# Nanobody design against a bacterial nucleotidyltransferase domain protein

The site on this bacterial nucleotidyltransferase domain-containing protein poses a problem of mixed chemistry. Its helices and adjoining loops set leucine, alanine and methionine beside amides and charged groups, so a binder must cover nonpolar surface without stranding polar atoms away from water.

Target sequence: MTTTAQQLEATLRALQPLLARQFHVRRLGYFGSFATGQARPDSDVDVLVELAQPLGWEFFELEEMLENALQRRVDLVSIDALKAQLRTKILAETRYVE

Starting nanobody: QVQLVESGGGMVQPGGSLRLSCAASGFTDETVASHWVRRAPGKGPEWVSTIFEYYDVTSYADSVEGRFTISRDNAKNTLYLQMNSLKPEDTALYYCAKTVRDRDRRFEDYWGQGTQVTVSS

Structure prediction before any mutation:
Amino acid sequence: MTTTAQQLEATLRALQPLLARQFHVRRLGYFGSFATGQARPDSDVDVLVELAQPLGWEFFELEEMLENALQRRVDLVSIDALKAQLRTKILAETRYVE
Amino acid sequence: QVQLVESGGGMVQPGGSLRLSCAASGFTDETVASHWVRRAPGKGPEWVSTIFEYYDVTSYADSVEGRFTISRDNAKNTLYLQMNSLKPEDTALYYCAKTVRDRDRRFEDYWGQGTQVTVSS
């Protein structure tokens, strides 16, 4: 199944209450090829999360849940873990879901 | 043998309702999501709705949100799509699909043969 940005946004929005309850996600967005309109059928999804509190091993569980929900590989990034050389670009292109 | 069989399509006037069913059998791998996808004449596939197996979460394309409802009955191994307030634009061959995750953590999609929905005056 081919995932579009529209389907991605709808899915992330639908998950947001669950992610807040189980993983302390305060804000959720995506960036990279899906945000720039350059996604290919096999593109990974780059997901940015802002966490109300740090996750230990649960960060891996969050990534796996997102992979199952989006039916593809997810590169999960916490906003606090953004590398300095990429931060401006990533934050500028991130599309947040509400 | 894995099988998905859609039913419930037909002809209906604008504003009418239909309920599609999709009976699943033979699946042994863990289901992660079930979907409805439609294909109008001369167009590519259009995602309609998804229901997630473990999260009791549903999502919809903007064009159908508020009018269509996806649901499932696990006891009957059946997926449903309730379609209300139908429009001529909803005319399409409707497929159900099931995404499973295998032991290698790869996703595989299985598709039914489709059921035709025609909305016209």
């Amino acid at each position: 199944m081919t995932t579009t940005a529209q389907q991605l946004e709808a899915t992330l929005r639908a998950l947001q209450p669950l992610l807040a309850r189980q993983f302390h996600v305060r804000r959720l967005g995506y960036f990279g090829s899906f945000a720039t309109g350059q996604a290919r059928p096999d593109s990974d999804v780059d997901v940015l999360v802002e966490l109300a509190q740090p996750l230990g091993w649960e960060f891996f569980e969050l990534e796996e849940m997102l992979e199952n929900a989006l039916q593809r590989r997810v590169d999960l990034v916490s906003i606090d873990a953004l590398k300095a050389q990429l931060r401006t670009k990533i934050l500028a292109e991130t599309r947040y879901v509400e | 043998q894995v099988q998905l069989v859609e039913s419930g399509g037909g002809m209906v006037q604008p504003g009418g309702s239909l309920r599609l069913s999709c009976a699943a059998s033979g699946f042994t791998d863990e289901t992660v999501a079930s979907h409805w996808v439609r294909r109008a004449p001369g167009k590519g596939p259009e995602w309609v709705s998804t229901i997630f197996e473990y999260y009791d979460v549903t999502s919809y394309a903007d064009s159908v949100e508020g009018r269509f409802t996806i649901s499932r009955d696990n006891a009957k191994n059946t997926l449903y799509l309730q379609m209300n307030s139908l429009k001529p634009e909803d005319t399409a061959l409707y497929y159900c699909a099931k995404t499973v995750r295998d032991r290698d953590r790869r996703f595989e999609d299985y598709w039914g043969q489709g059921t035709q929905v025609t909305v016209s005056s």

All structures and binding outcomes here are computed predictions, and none comes from an experiment. Numbering is sequential along each chain, not by an antibody scheme. Every substitution is in the binder, and each mutant is built on and compared with the best design so far.

1. Thr50→Gln changes a CDR2 residue that only grazes target Gln7 and Gln71. Predicted binding holds steady, and threonine stays. Gln50 hydrogen-bonds to target Gln7, Thr11 and Gln71, but these bonds may only repay the cost of taking the polar groups out of water.

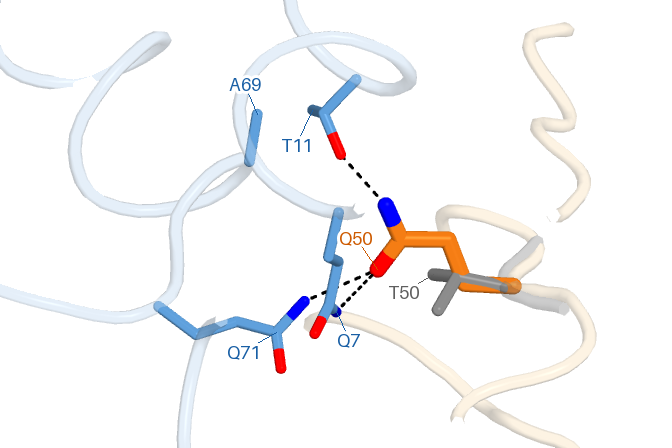
Thr50→Gln with target Gln7, Thr11, Ala69 and Gln71, showing the old side chain in gray, the new in orange and target residues in blue. The close-ups each come from a single predicted structure, whose polar contacts are dashed; only those that persist from model to model count as bonds in the text.

2. Tyr55→Val and Arg103→Lys come together. Tyr55 in CDR2 lies against target Leu18 and Met65, while Arg103 in CDR3 has no lasting contact. The modelled complex is likely looser, and both are dropped. No reliable pose emerges; losing tyrosine's nonpolar coverage is a plausible cause, but the effects are not separated.

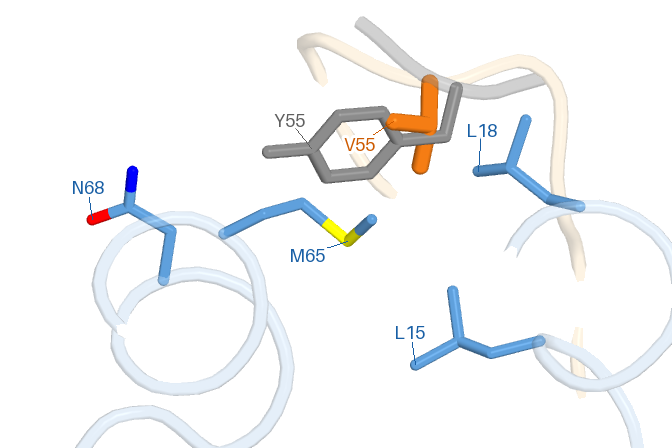
Tyr55→Val with target Leu15, Leu18, Met65 and Asn68.

3. Thr58→Val replaces a hydroxyl with a methyl where CDR2 brushes target Ala14. The computed verdict is steady binding, so Thr58 remains. Valine makes the same marginal contact, probably too little for its chemistry to matter.

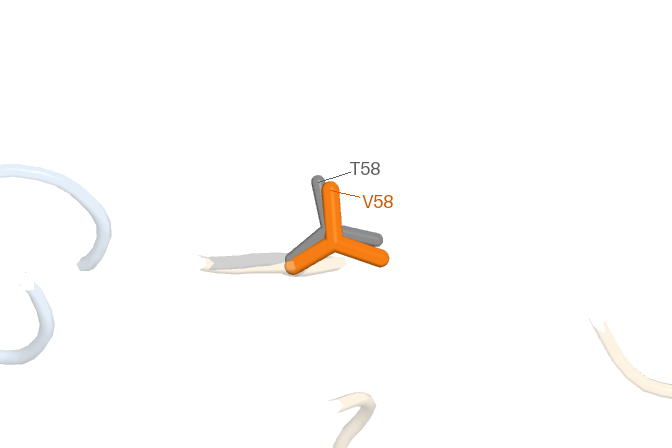
Thr58→Val, with no target residue near enough to draw.

4. Phe52→His and Tyr55→Asn alter two CDR2 aromatics, the first resting on target Thr11 and Ala69, the second on Leu18 and Met65. The predicted interface is less stable, and the pair is set aside. The binder cannot be placed confidently. Reduced nonpolar packing may be responsible, though this mutant alone cannot say at which position.

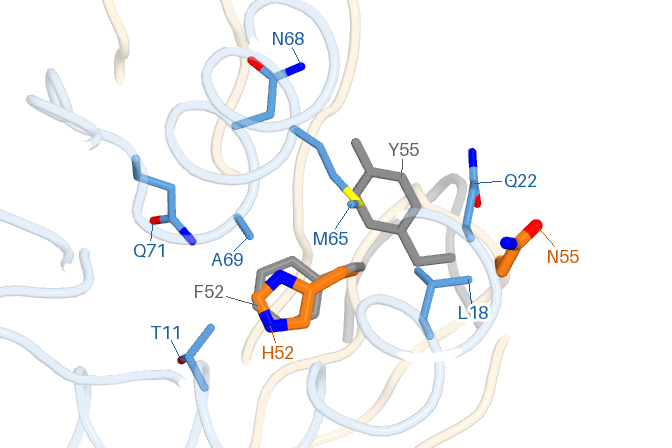
Phe52→His and Tyr55→Asn with target residues including Thr11, Leu18, Met65 and Ala69.

5. Phe52→Glu puts an acid in place of the ring that meets target Thr11 and Ala69. Binding drops in the model, and glutamate is rejected. Its contacts are uncertain, but a flexible carboxylate probably fits poorly against a patch with methyl groups and no countercharge.

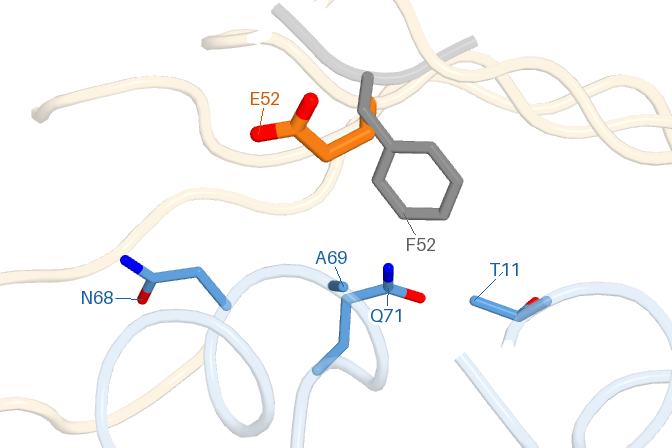
Phe52→Glu with target Thr11, Asn68, Ala69 and Gln71.

6. Thr99→Leu enlarges a CDR3 residue that both touches and hydrogen-bonds to target Gln71. The complex is expected to be looser, so Thr99 stays. There is no dependable structure, but leucine may be too bulky and nonpolar for the space beside that amide.

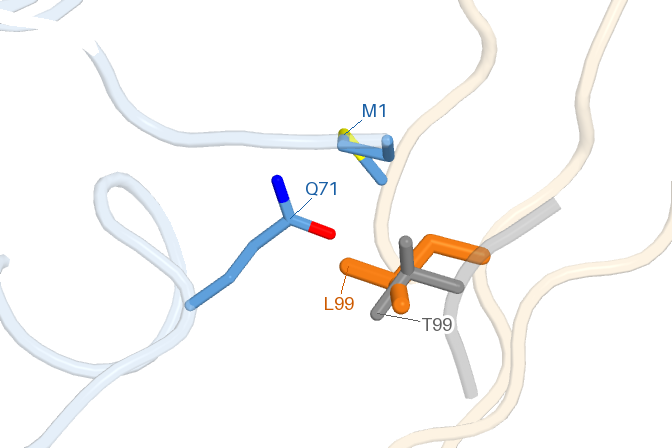
Thr99→Leu with target Met1 and Gln71.

7. Val100→Thr and Arg105→Gly both fall in CDR3, where Val100 has no stable target contact and Arg105 forms a salt bridge with target Glu64. The predicted verdict is improved binding, and both are carried forward. Neither new residue engages the target steadily, so the contacts do not explain the gain. The loop's shape may benefit, but neither substitution can be credited alone.

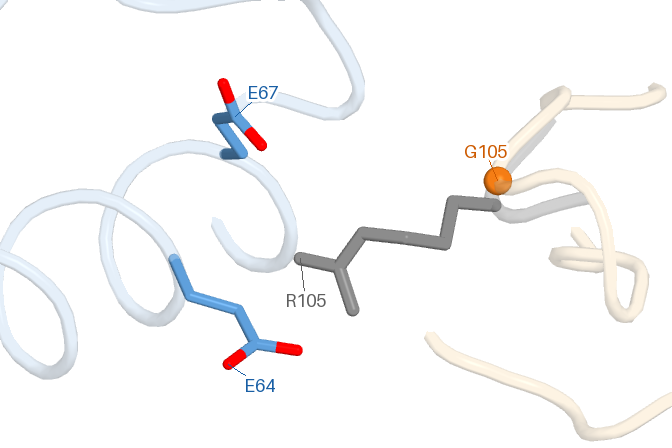
Arg105→Gly with target Glu64 and Glu67.

8. Thr50→Gly removes a side chain that now only skims target Gln7. The modelled interface is about as stable as before, and the change is not kept. Gly50 has no steady contact, while binder Val32 gains packing against target Asn68, and binder Ala33 and His35 against Gln71. These bring no evident net benefit.

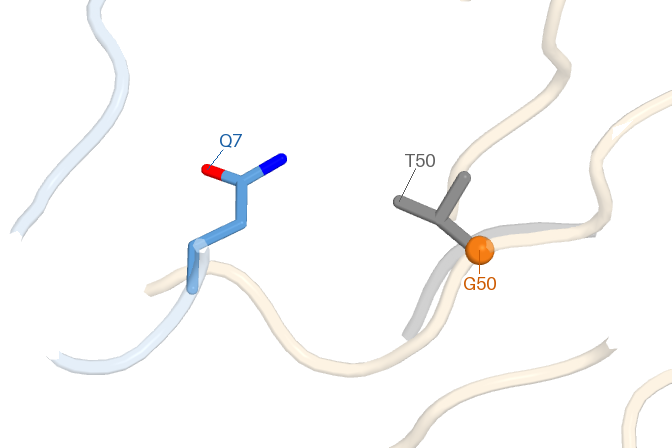
Thr50→Gly with target Gln7.

9. Phe52→His, now alone, exchanges the ring lying on target Thr11 and Ala69. Predicted binding rises, and His52 joins the best design so far. It touches only Ala69 here, so extra contact is not the explanation. A compact polar ring may suit these partly polar surroundings without glutamate's charge. This points to Asn55 as the liability in mutant 4, although the background differs.

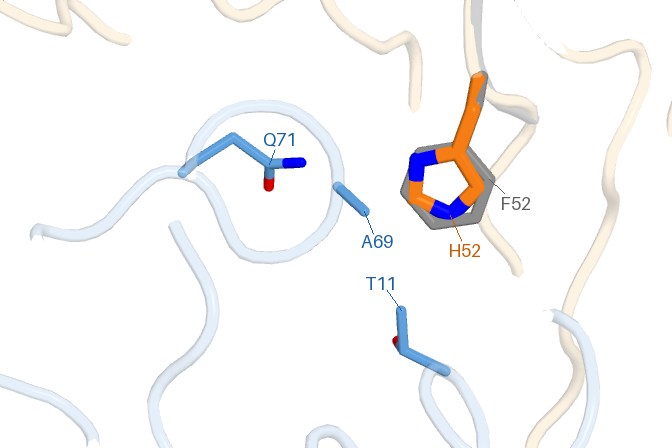
Phe52→His with target Thr11, Ala69 and Gln71.

10. Arg101→Trp replaces a CDR3 residue that forms a salt bridge with target Glu67 and a hydrogen bond with Asn68. The complex is predicted to be far looser, and Arg101 stays. No trustworthy pose results. A rigid, neutral indole probably cannot replace arginine's charge and reach at this acidic stretch of helix.

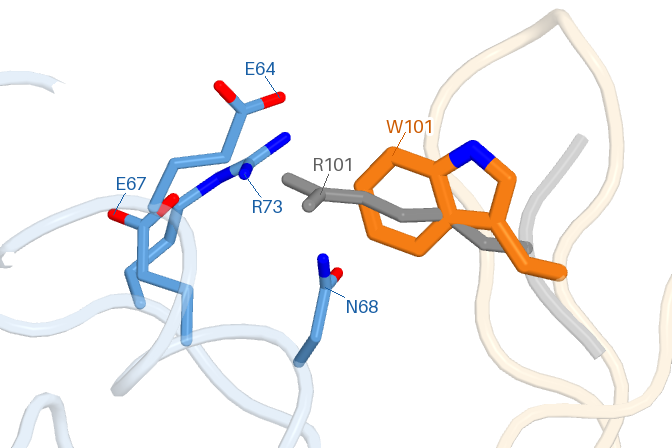
Arg101→Trp with target Glu64, Glu67, Asn68 and Arg73.

11. Tyr55→Leu and Thr99→Ala shrink the residue covering target Leu18 and Met65 and the one against Gln71. Computed binding worsens, and neither is kept. Both retain their partners, and binder Val32 gains contact with target Asn68, while binder Ala33 touches Gln71 and His35 hydrogen-bonds to it. The smaller side chains may fill the interface less well, but either could be responsible.

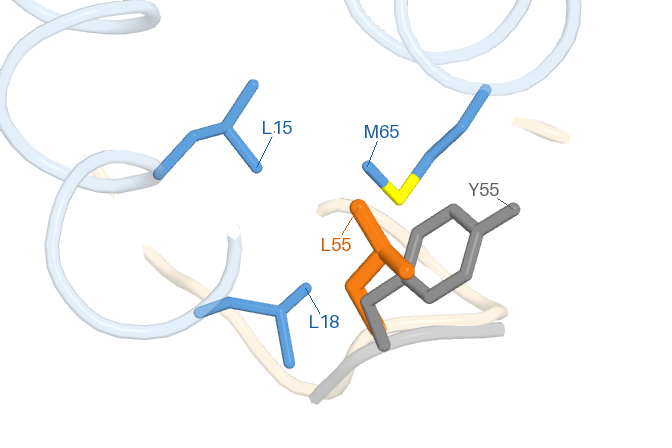
Tyr55→Leu with target Leu15, Leu18 and Met65.

12. Tyr55→Val, by itself, removes the ring over target Leu18 and Met65. The interface is less stable in the model, so tyrosine remains. Valine still reaches both residues, and binder Val32, His35 and Val37 gain contacts with target Asn68, Gln71 and Met1, respectively. A broad aromatic face probably covers this hydrophobic patch better than a short branched chain.

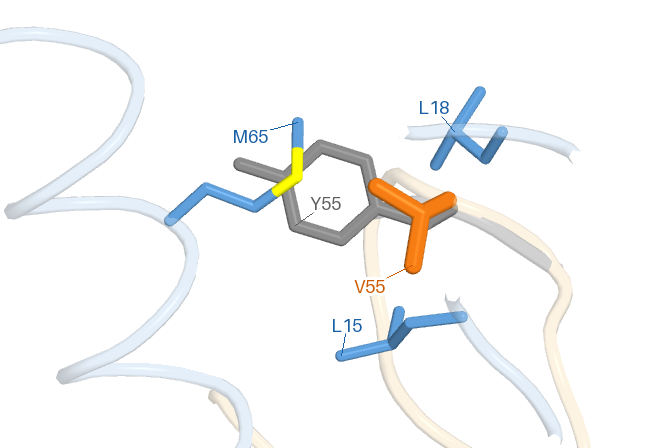
Tyr55→Val with target Leu15, Leu18 and Met65.

13. Asp29→Ser removes a CDR1 charge with no persistent target contact. Modelled binding rises, and Ser29 is carried forward. Serine also stays clear of the target, leaving the gain unexplained by contacts. Less long-range repulsion from the target's glutamates is one possibility.

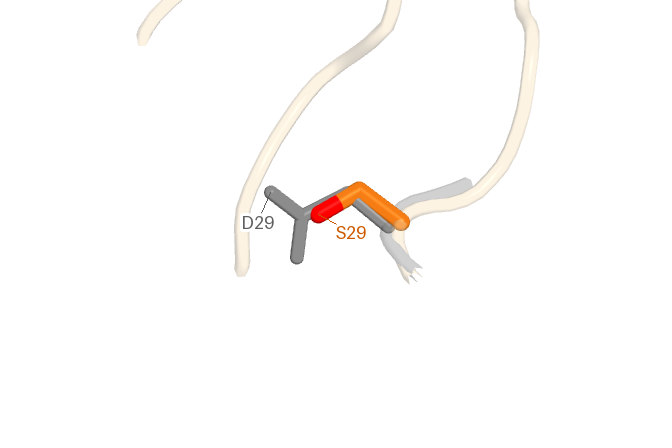
Asp29→Ser, with no target residue near enough to draw.

14. Tyr54→Leu changes a CDR2 residue resting against target Asn68. The predicted complex is likely tighter, and Leu54 is kept. Leucine preserves that contact, and neighbouring binder Tyr55 gains a hydrogen bond to Asn68. The smaller residue may give Tyr55 room to settle.

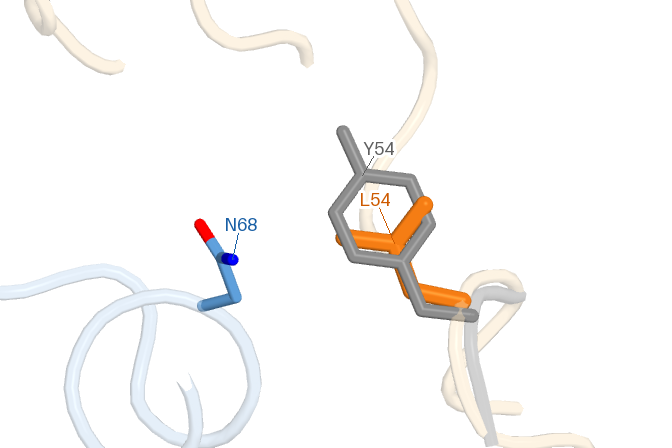
Tyr54→Leu with target Asn68.

15. Phe107→Lys replaces a CDR3 ring lying across target Asn68, Gln71 and Arg72. The computed verdict is much worse binding, so Phe107 stays. The new geometry is unresolved, but lysine lacks a flat packing surface and may be repelled by Arg72.

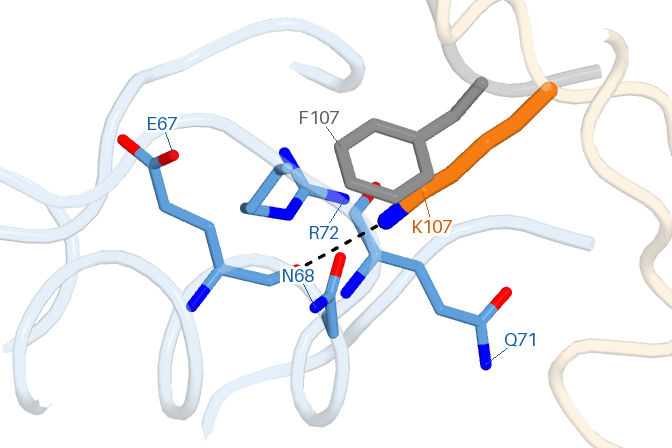
Phe107→Lys with target Glu67, Asn68, Gln71 and Arg72.

16. Thr99→Phe and Asp109→Tyr put rings at CDR3 positions touching target Gln71 and Met1, respectively. The predicted interface is far less stable, and both are discarded. The binder has no convincing placement. Crowding is plausible and would agree with the Leu99 result, but neither substitution is isolated.

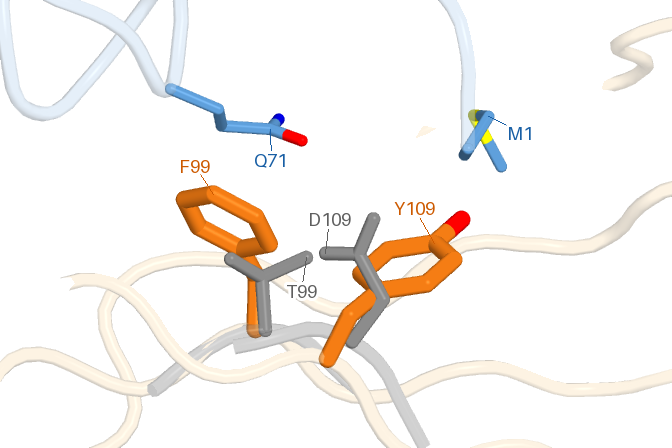
Thr99→Phe and Asp109→Tyr with target Met1 and Gln71.

The best design overall is mutant 14, which carries Asp29→Ser, Phe52→His, Tyr54→Leu, Val100→Thr and Arg105→Gly. It is predicted to bind far better than the starting nanobody, and its interface is modelled with confidence.

Final sequence: QVQLVESGGGMVQPGGSLRLSCAASGFTSETVASHWVRRAPGKGPEWVSTIHELYDVTSYADSVEGRFTISRDNAKNTLYLQMNSLKPEDTALYYCAKTTRDRDGRFEDYWGQGTQVTVSS

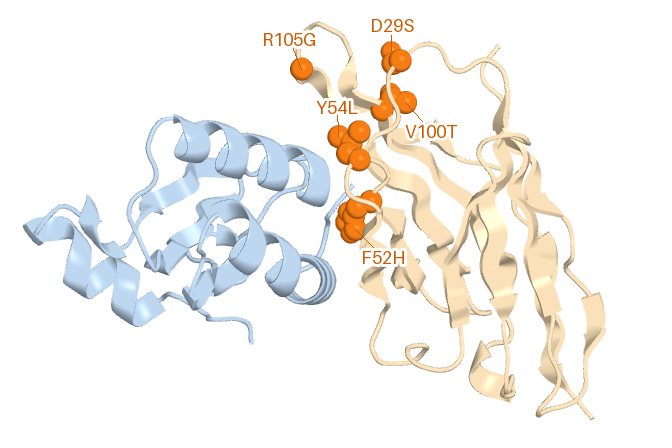
The final complex, with the target pale blue, the binder pale orange and side chains that differ from the start as orange spheres.

Against this target, the predictions favor tyrosine at binder position 55, covering target Leu18 and Met65 and hydrogen-bonding to Asn68. In CDR3 they favor arginine at 101 for target Glu67 and Asn68, phenylalanine at 107 across Asn68, Gln71 and Arg72, and a compact threonine at 99 beside Gln71. Histidine is preferred at 52, where in the final model it touches target Thr11 and Ala69 and hydrogen-bonds to the Ala69 backbone. Leucine is preferred to tyrosine at 54.

Other contacts complete the modelled interface but are never varied alone. Binder Trp47, Val57 and Ser59 line the target helix from Gln7 to Leu15, binder Ala33 meets target Gln71, and binder His35, Asp109 and Trp111 surround target Met1.

The predictions argue against shrinking binder residue 55, placing an acid at 52, adding bulk at 99, trading the charge at 101 for a ring, or trading the ring at 107 for lysine. They are indifferent to the changes tried at 50 and 58, favor serine over aspartate at 29, and favor Thr100 with Gly105 despite a lost salt bridge. A new hydrogen bond or contact is not enough by itself to expect tighter binding.